Designing a nanobody against a BrnT family toxin

The target is a BrnT family toxin from Actinomycetes.

Target sequence: MGSPADAEFLEIDERNELHITKHGITAAELEQVFENYPVWAPNRRGRTATYLMVGRTFGGRPVIAAVFYDEMRRVVRPISVRECTQAEINKWL

Starting nanobody, numbered sequentially along the chain: EVQLVESGGGLVQAGESLRLSCAASGSIANAYVVGWYRQPPGKQREGVAAIFRGDNIAYAESVKGRFAISKANAKNTVYLQMNSLRPEDTAVYYCKVVTRDRSYWGQGTQVTVSS

In silico complex, binder last:
Amino acid sequence: MGSPADAEFLEIDERNELHITKHGITAAELEQVFENYPVWAPNRRGRTATYLMVGRTFGGRPVIAAVFYDEMRRVVRPISVRECTQAEINKWL
Amino acid sequence: EVQLVESGGGLVQAGESLRLSCAASGSIANAYVVGWYRQPPGKQREGVAAIFRGDNIAYAESVKGRFAISKANAKNTVYLQMNSLRPEDTAVYYCKVVTRDRSYWGQGTQVTVSS
């Protein structure tokens, strides 16, 4: 029940938008990844309820994000976002 | 609460076209996402085309140039025009609408493309 794969939507607002787009991944691209059946993994180095979301935009751009999952609201909030390295593509995608 | 009903699927020959419709029981004008997904036989559901907030449209690479998504807000309907169909497009096609509060799925419509 507590899996971010069950999340209903991705929450981006003025608190997090500037930070999460600083590496050239747009909010629209991140929304595509969320909607394109990404891989979810616990973020072992993160705080409780943080996860990795790894996936591709509809057009194939590989993205990795650290996210917070609010289980009660079923909402994922991105913390940091960037393009995957080749090693991450090989590992996750 | 929004209910979604897909229609327009069927059996067609490769190279032919189909137009799918998804009728929503409530307004889709302010939806965060309206889109089409498909589940090929024996495979996981995958994204096909979606309209995001700000009318940003994305397509899966495999359908670009062949499929076109649109919506008619006044009719609360999302469309998928599918041209130049191929056997690998065979799947159950699902409509999805994401609102501020939750997401909704239709029951799906079968598209079968024979060679």
């Amino acid at each position: 029940m507590g899996s971010p794969a069950d999340a209903e939507f991705l929450e981006i607002d003025e608190r997090n938008e500037l930070h999460i787009t600083k590496h050239g991944i747009t909010a629209a691209e991140l929304e595509q990844v969320f909607e394109n059946y990404p891989v979810w993994a616990p973020n072992r180095r993160g705080r409780t309820a943080t996860y990795l979301m790894v996936g591709r935009t509809f057009g194939g751009r590989p993205v990795i994000a650290a996210v917070f999952y609010d289980e009660m609201r079923r909402v994922v909030r991105p913390i940091s976002v960037r393009e995957c390295t080749q090693a991450e593509i090989n590992k996750w995608l | 609460e929004v209910q979604l009903v897909e229609s327009g699927g069927g059996l067609v020959q490769a190279g032919e076209s189909l137009r799918l419709s998804c009728a929503a029981s409530g307004s889709i004008a302010n939806a965060y996402v309206v889109g089409w997904y498909r589940q090929p036989p024996g495979k996981q559901r995958e994204g096909v085309a979606a309209i995001f907030r700000g009318d940003n449209i994305a397509y899966a690479e495999s359908v670009k140039g062949r499929f076109a998504i649109s919506k008619a807000n006044a009719k609360n309907t999302v469309y998928l025009q599918m041209n130049s169909l191929r056997p690998e497009d065979t799947a159950v096609y699902y409509c999805k609408v994401v609102t501020r509060d939750r997401s909704y799925w239709g029951q799906g419509t079968q598209v079968t493309v024979s060679s």

All structures and effects on binding here are computed predictions, not measurements.

The first step, K96N in the binder's CDR3, is predicted to bind more weakly than the starting design. Lys96 forms a salt bridge with Glu35, on a helix of the target. Asparagine is shorter and uncharged, and the variant cannot be placed reliably, which suggests that this charge pair helps anchor the complex.

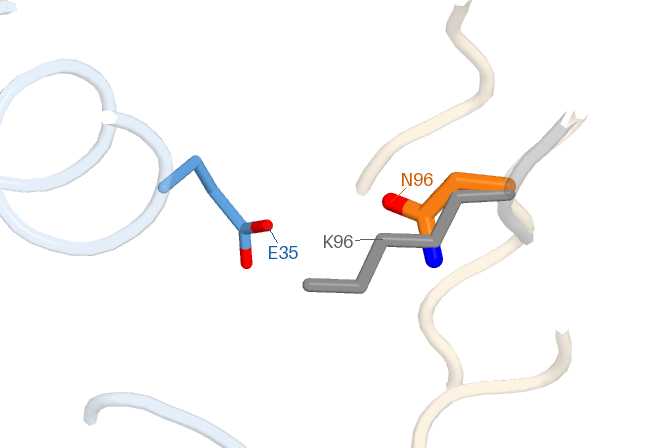
K96N overlaid on the earlier pose near target Glu35, with the old side chain gray, the new one orange and target residues blue. These views use one predicted model apiece and draw its polar contacts as dashes; the discussion ignores those that don't recur across predictions.

Next, S103Y in CDR3 ranks lower. Ser103 hydrogen bonds to Glu8 in a target loop through both its backbone and its side chain. Tyrosine holds its hydroxyl much farther out, probably too far to serve the same purpose, and the binding geometry becomes uncertain.

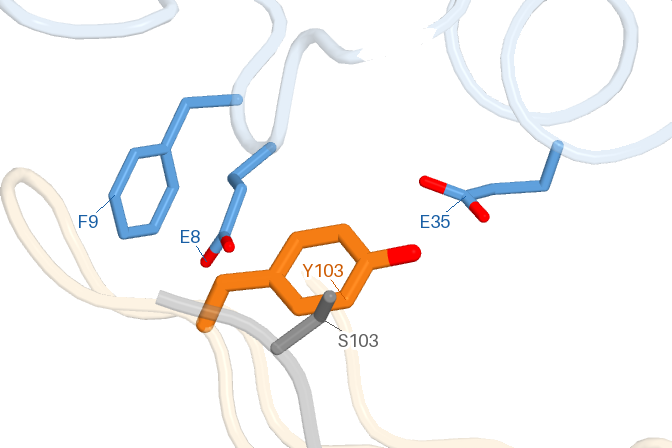
S103Y with target Glu8, Phe9 and Glu35.

Together, F52N and A58G in CDR2 give a predicted loss. The binder's Phe52 lies against target Glu31 and Gln32, and its Ala58 against target Gln32 and Phe58. Both edits remove nonpolar surface, and no dependable pose emerges, but their separate effects are unknown.

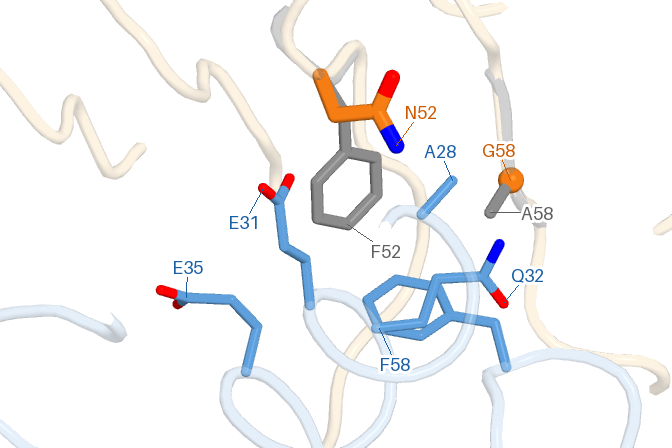
F52N and A58G overlaid on the earlier pose, with target Ala28, Glu31, Gln32, Glu35 and Phe58.

With V98R in CDR3, predicted binding is improved. Val98 only grazes target Glu8, Phe9 and Glu35. Arginine forms salt bridges with Glu31 and Glu35, rests against Glu35 and hydrogen bonds to the backbone of Glu8. The binder's Tyr37 gives up its packing and side-chain hydrogen bond with Glu35, but a long, positive residue among these acids apparently more than compensates. This variant becomes the working design.

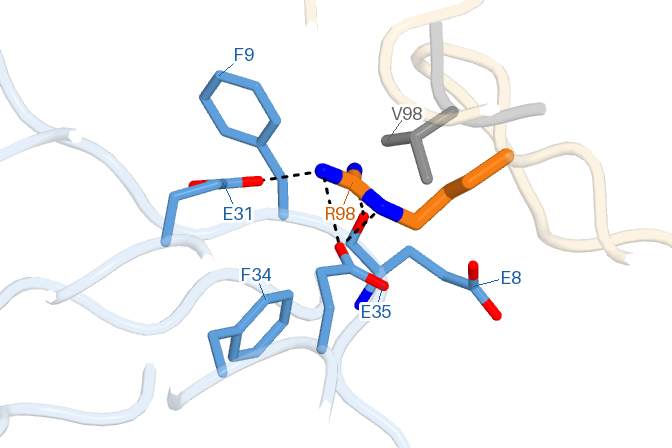
V98R with target Glu8, Phe9, Glu31, Phe34 and Glu35.

R98L is expected to be a weaker binder than the working design. Leucine sits against target Phe9 but can make none of arginine's polar contacts. The binder's Tyr37 regains its hydrogen bond to Glu35 and its Phe52 reaches target Phe58, yet these seem a poor exchange. Arg98 stays.

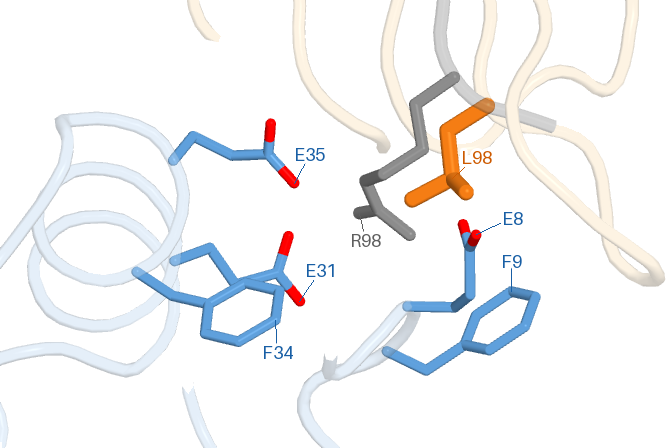
R98L with target Glu8, Phe9, Glu31, Phe34 and Glu35.

R98H is predicted to bind more tightly. Histidine gives up the salt bridges but keeps the hydrogen bond to the Glu8 backbone, makes one to Glu35 and lays its ring against Phe9. The likely advantage is that one side chain serves both the polar and the aromatic parts of this site, so a full positive charge appears unnecessary here. His98 enters the working design.

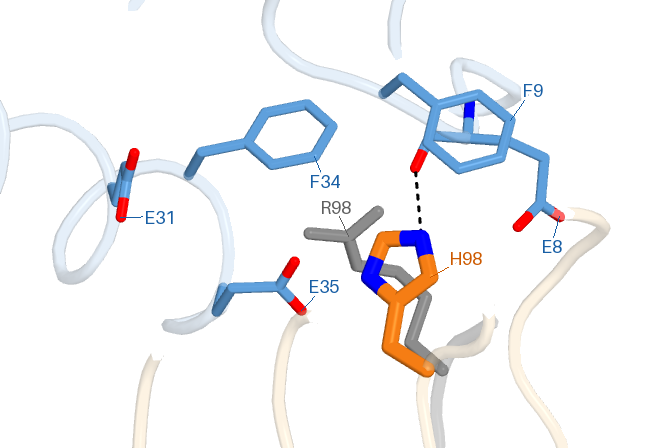
R98H with target Glu8, Phe9, Glu31, Phe34 and Glu35.

The step combining V33M in CDR1 with R100P in CDR3 ranks higher. Methionine leans on target Glu35 as valine did, and proline, like arginine, only brushes Phe9. The contacts do not explain the gain. Methionine might fit more closely, or proline might stiffen the loop, but neither can be credited alone. Both are carried forward.

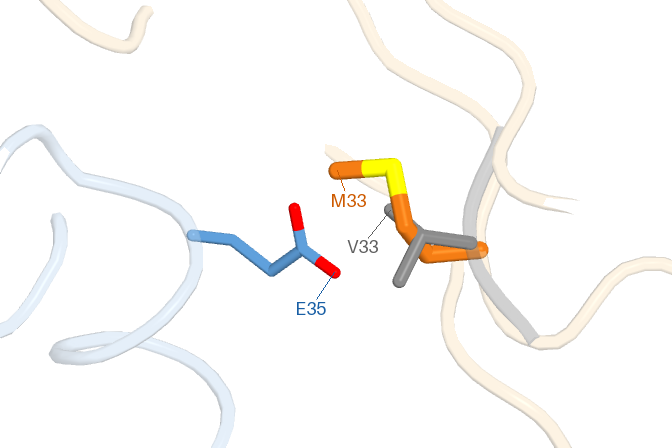
V33M with target Glu35.

R102I in CDR3 brings a predicted loss. Arg102 has only slight contact with target Glu8 and Phe9, whereas isoleucine settles against Glu8. Added contact need not help: a hydrocarbon offers a carboxylate little, and the edit removes a positive charge near an acidic surface, which may account for the result.

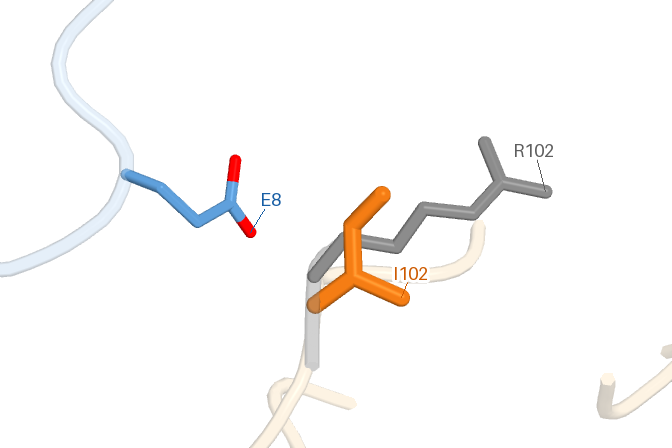
R102I with target Glu8.

A50W in CDR2 is predicted to bind much more weakly. The methyl group of Ala50 meets Phe58 in a target loop. With tryptophan the complex has no well-defined arrangement, probably because the large ring cannot fit where the two surfaces come so close.

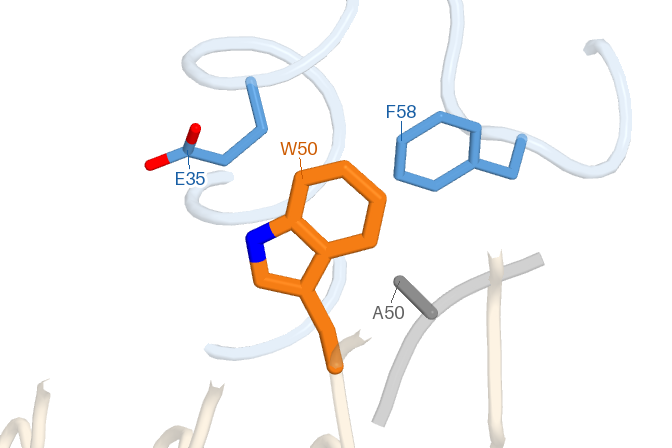
A50W with target Glu35 and Phe58.

M33K ranks far lower. Lysine keeps methionine's packing against target Glu35 and adds salt bridges to Glu31 and Glu35. Meanwhile, the binder's Tyr37 trades its hydrogen bond to the Glu35 backbone for one to the side chain. That shift may matter, as may the cost of burying another charge near the binder's Lys96, though the contacts alone do not explain so large a drop. New salt bridges are no guarantee of a better design.

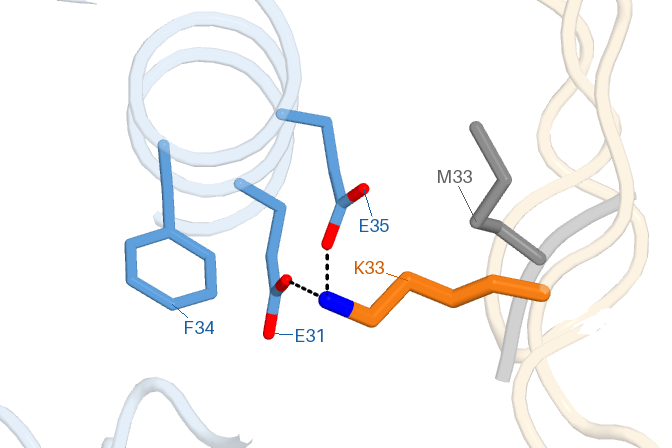
M33K with target Glu31, Phe34 and Glu35.

Combining A50W and R102I greatly reduces predicted binding. The variant has no trustworthy pose in which to look for the old contacts, Ala50 against target Phe58 and Arg102 near Glu8 and Phe9. Tryptophan alone already causes a large predicted loss, and isoleucine does not rescue it.

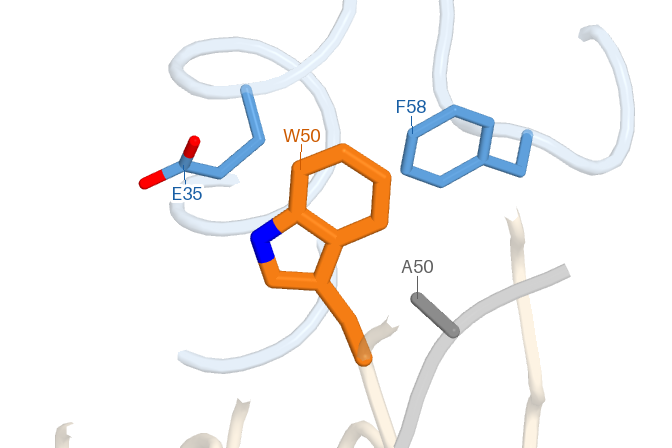
A50W with target Glu35 and Phe58.

S103Y, now made in the working design with His98, Met33 and Pro100, is expected to be a much weaker binder. Here tyrosine lies against target Glu8, but both the backbone and side-chain hydrogen bonds of serine are gone. This supports the inference that the position needs a small polar residue close to the glutamate.

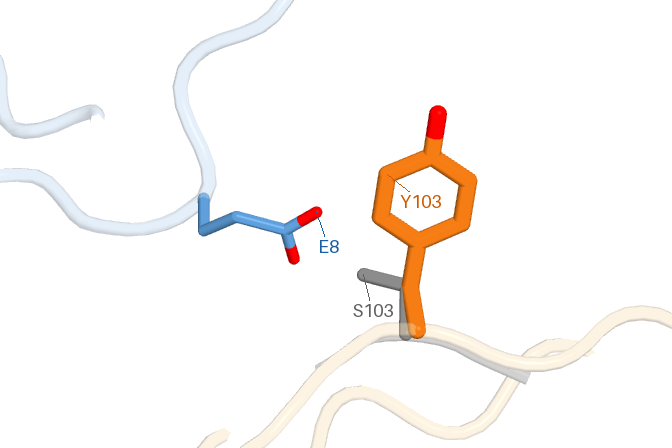
S103Y with target Glu8.

D101Y in CDR3 leaves predicted binding essentially unchanged. Aspartate and tyrosine both sit at the fringe of target Phe9, so the new ring finds no real partner. The working design keeps Asp101.

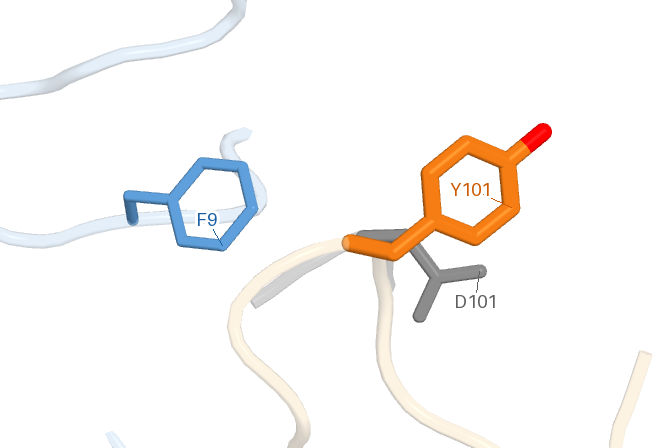
D101Y with target Phe9.

H98V, which restores the starting residue, ranks lower. Valine only skims target Phe9 and Glu35, losing histidine's ring packing and its hydrogen bonds to Glu35 and the Glu8 backbone. Like the leucine result, this suggests that position 98 needs polar groups able to reach the target.

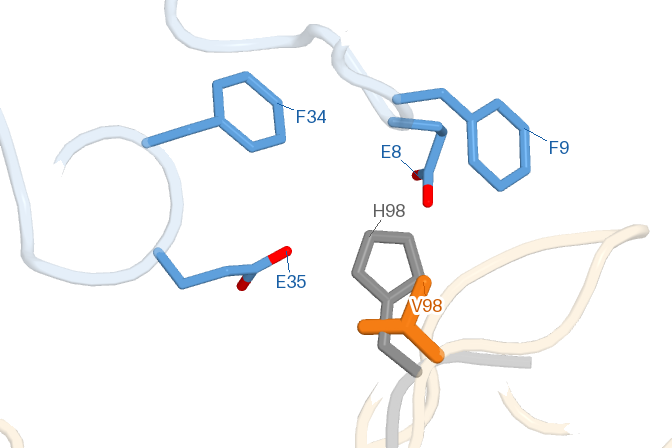
H98V with target Glu8, Phe9, Phe34 and Glu35.

Y59F in CDR2 ranks about level with the working design. Either ring is only marginally in contact with target Phe58 and Gly59, so the hydroxyl seems to contribute little. Tyr59 is retained.

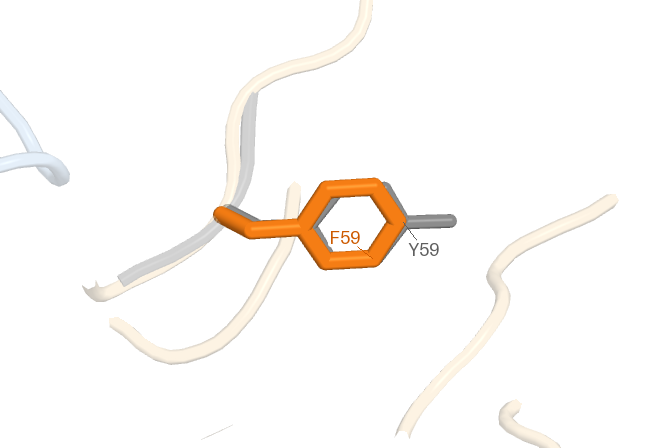
Y59F, with no target residue close enough to be drawn.

With P100V, predicted binding is about the same. Valine stays as peripheral to target Phe9 as proline, and the binder's Ser103 loses its side-chain hydrogen bond to Glu8 without apparent cost. Proline's rigidity therefore seems dispensable, and the harm from S103Y probably goes beyond that one bond. Pro100 remains.

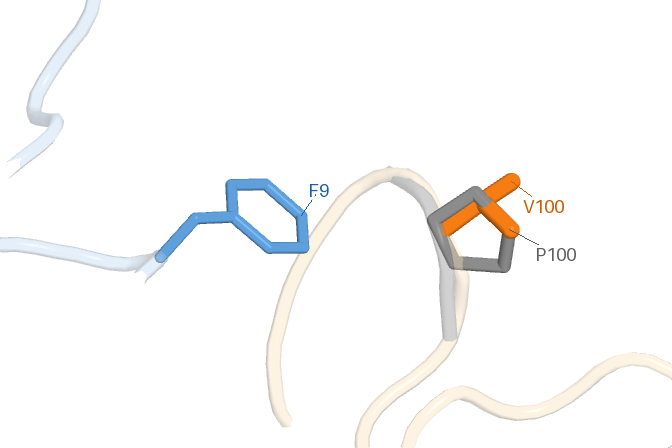
P100V with target Phe9.

A50M gives a large predicted loss. Methionine is flexible and hydrophobic, yet putting it in place of the alanine against target Phe58 leaves the docking unresolved, as tryptophan did. The shared problem is most likely size.

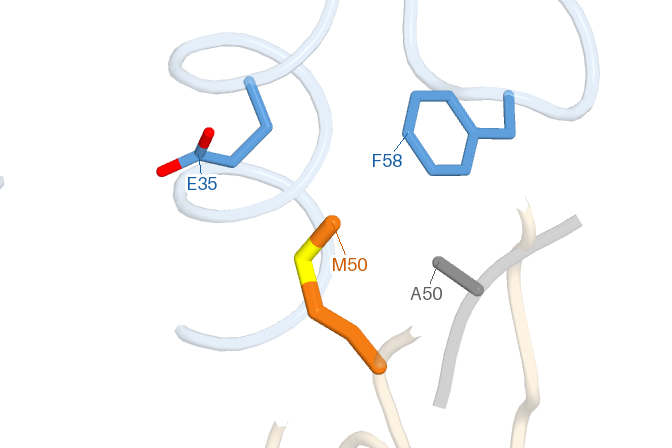
A50M with target Glu35 and Phe58.

The best design overall carries V33M, V98H and R100P. It ranks far higher than the starting nanobody, and its interface is predicted with moderate confidence.

Final sequence: EVQLVESGGGLVQAGESLRLSCAASGSIANAYMVGWYRQPPGKQREGVAAIFRGDNIAYAESVKGRFAISKANAKNTVYLQMNSLRPEDTAVYYCKVHTPDRSYWGQGTQVTVSS

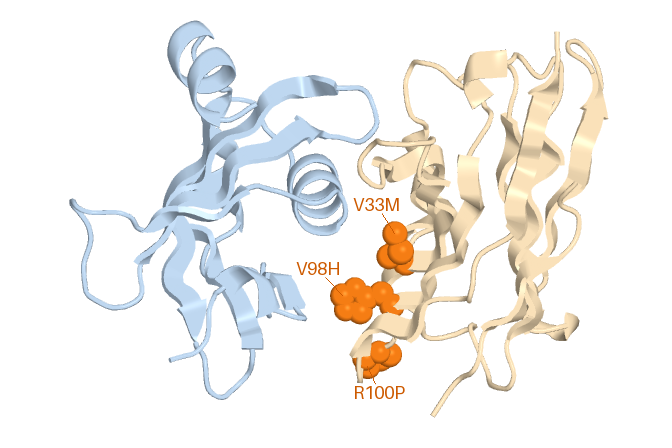
The final complex, with the target pale blue, the binder pale orange and side chains that differ from the start as orange spheres.

The predictions favor a binder that surrounds target Glu35 with complementary side chains: Lys96 for a salt bridge, His98 for a hydrogen bond, Met33 and Phe52 for packing, and framework Tyr37 for a hydrogen bond to its backbone. Histidine is the best residue tried at position 98, where it also links to the target's Glu8 backbone and Phe9, while a small polar Ser103 holds Glu8.

Across the rest of the modelled interface, the binder's Ala50 and Ala58 fit against target Phe58, its Phe52 covers Glu31 and Gln32, and its Tyr32 meets Phe9. Its framework residues Tyr37, Arg45 and Trp105 gather on the target's Tyr37, and its Gly47 backbone hydrogen bonds to target Asn36.

The predictions argue against bulk at binder positions 50 and 103, lysine at 33, asparagine at 96, purely aliphatic residues at 98, isoleucine at 102, and trimming 52 and 58 together. They are largely indifferent to Y59F, P100V and D101Y at the rim of the interface.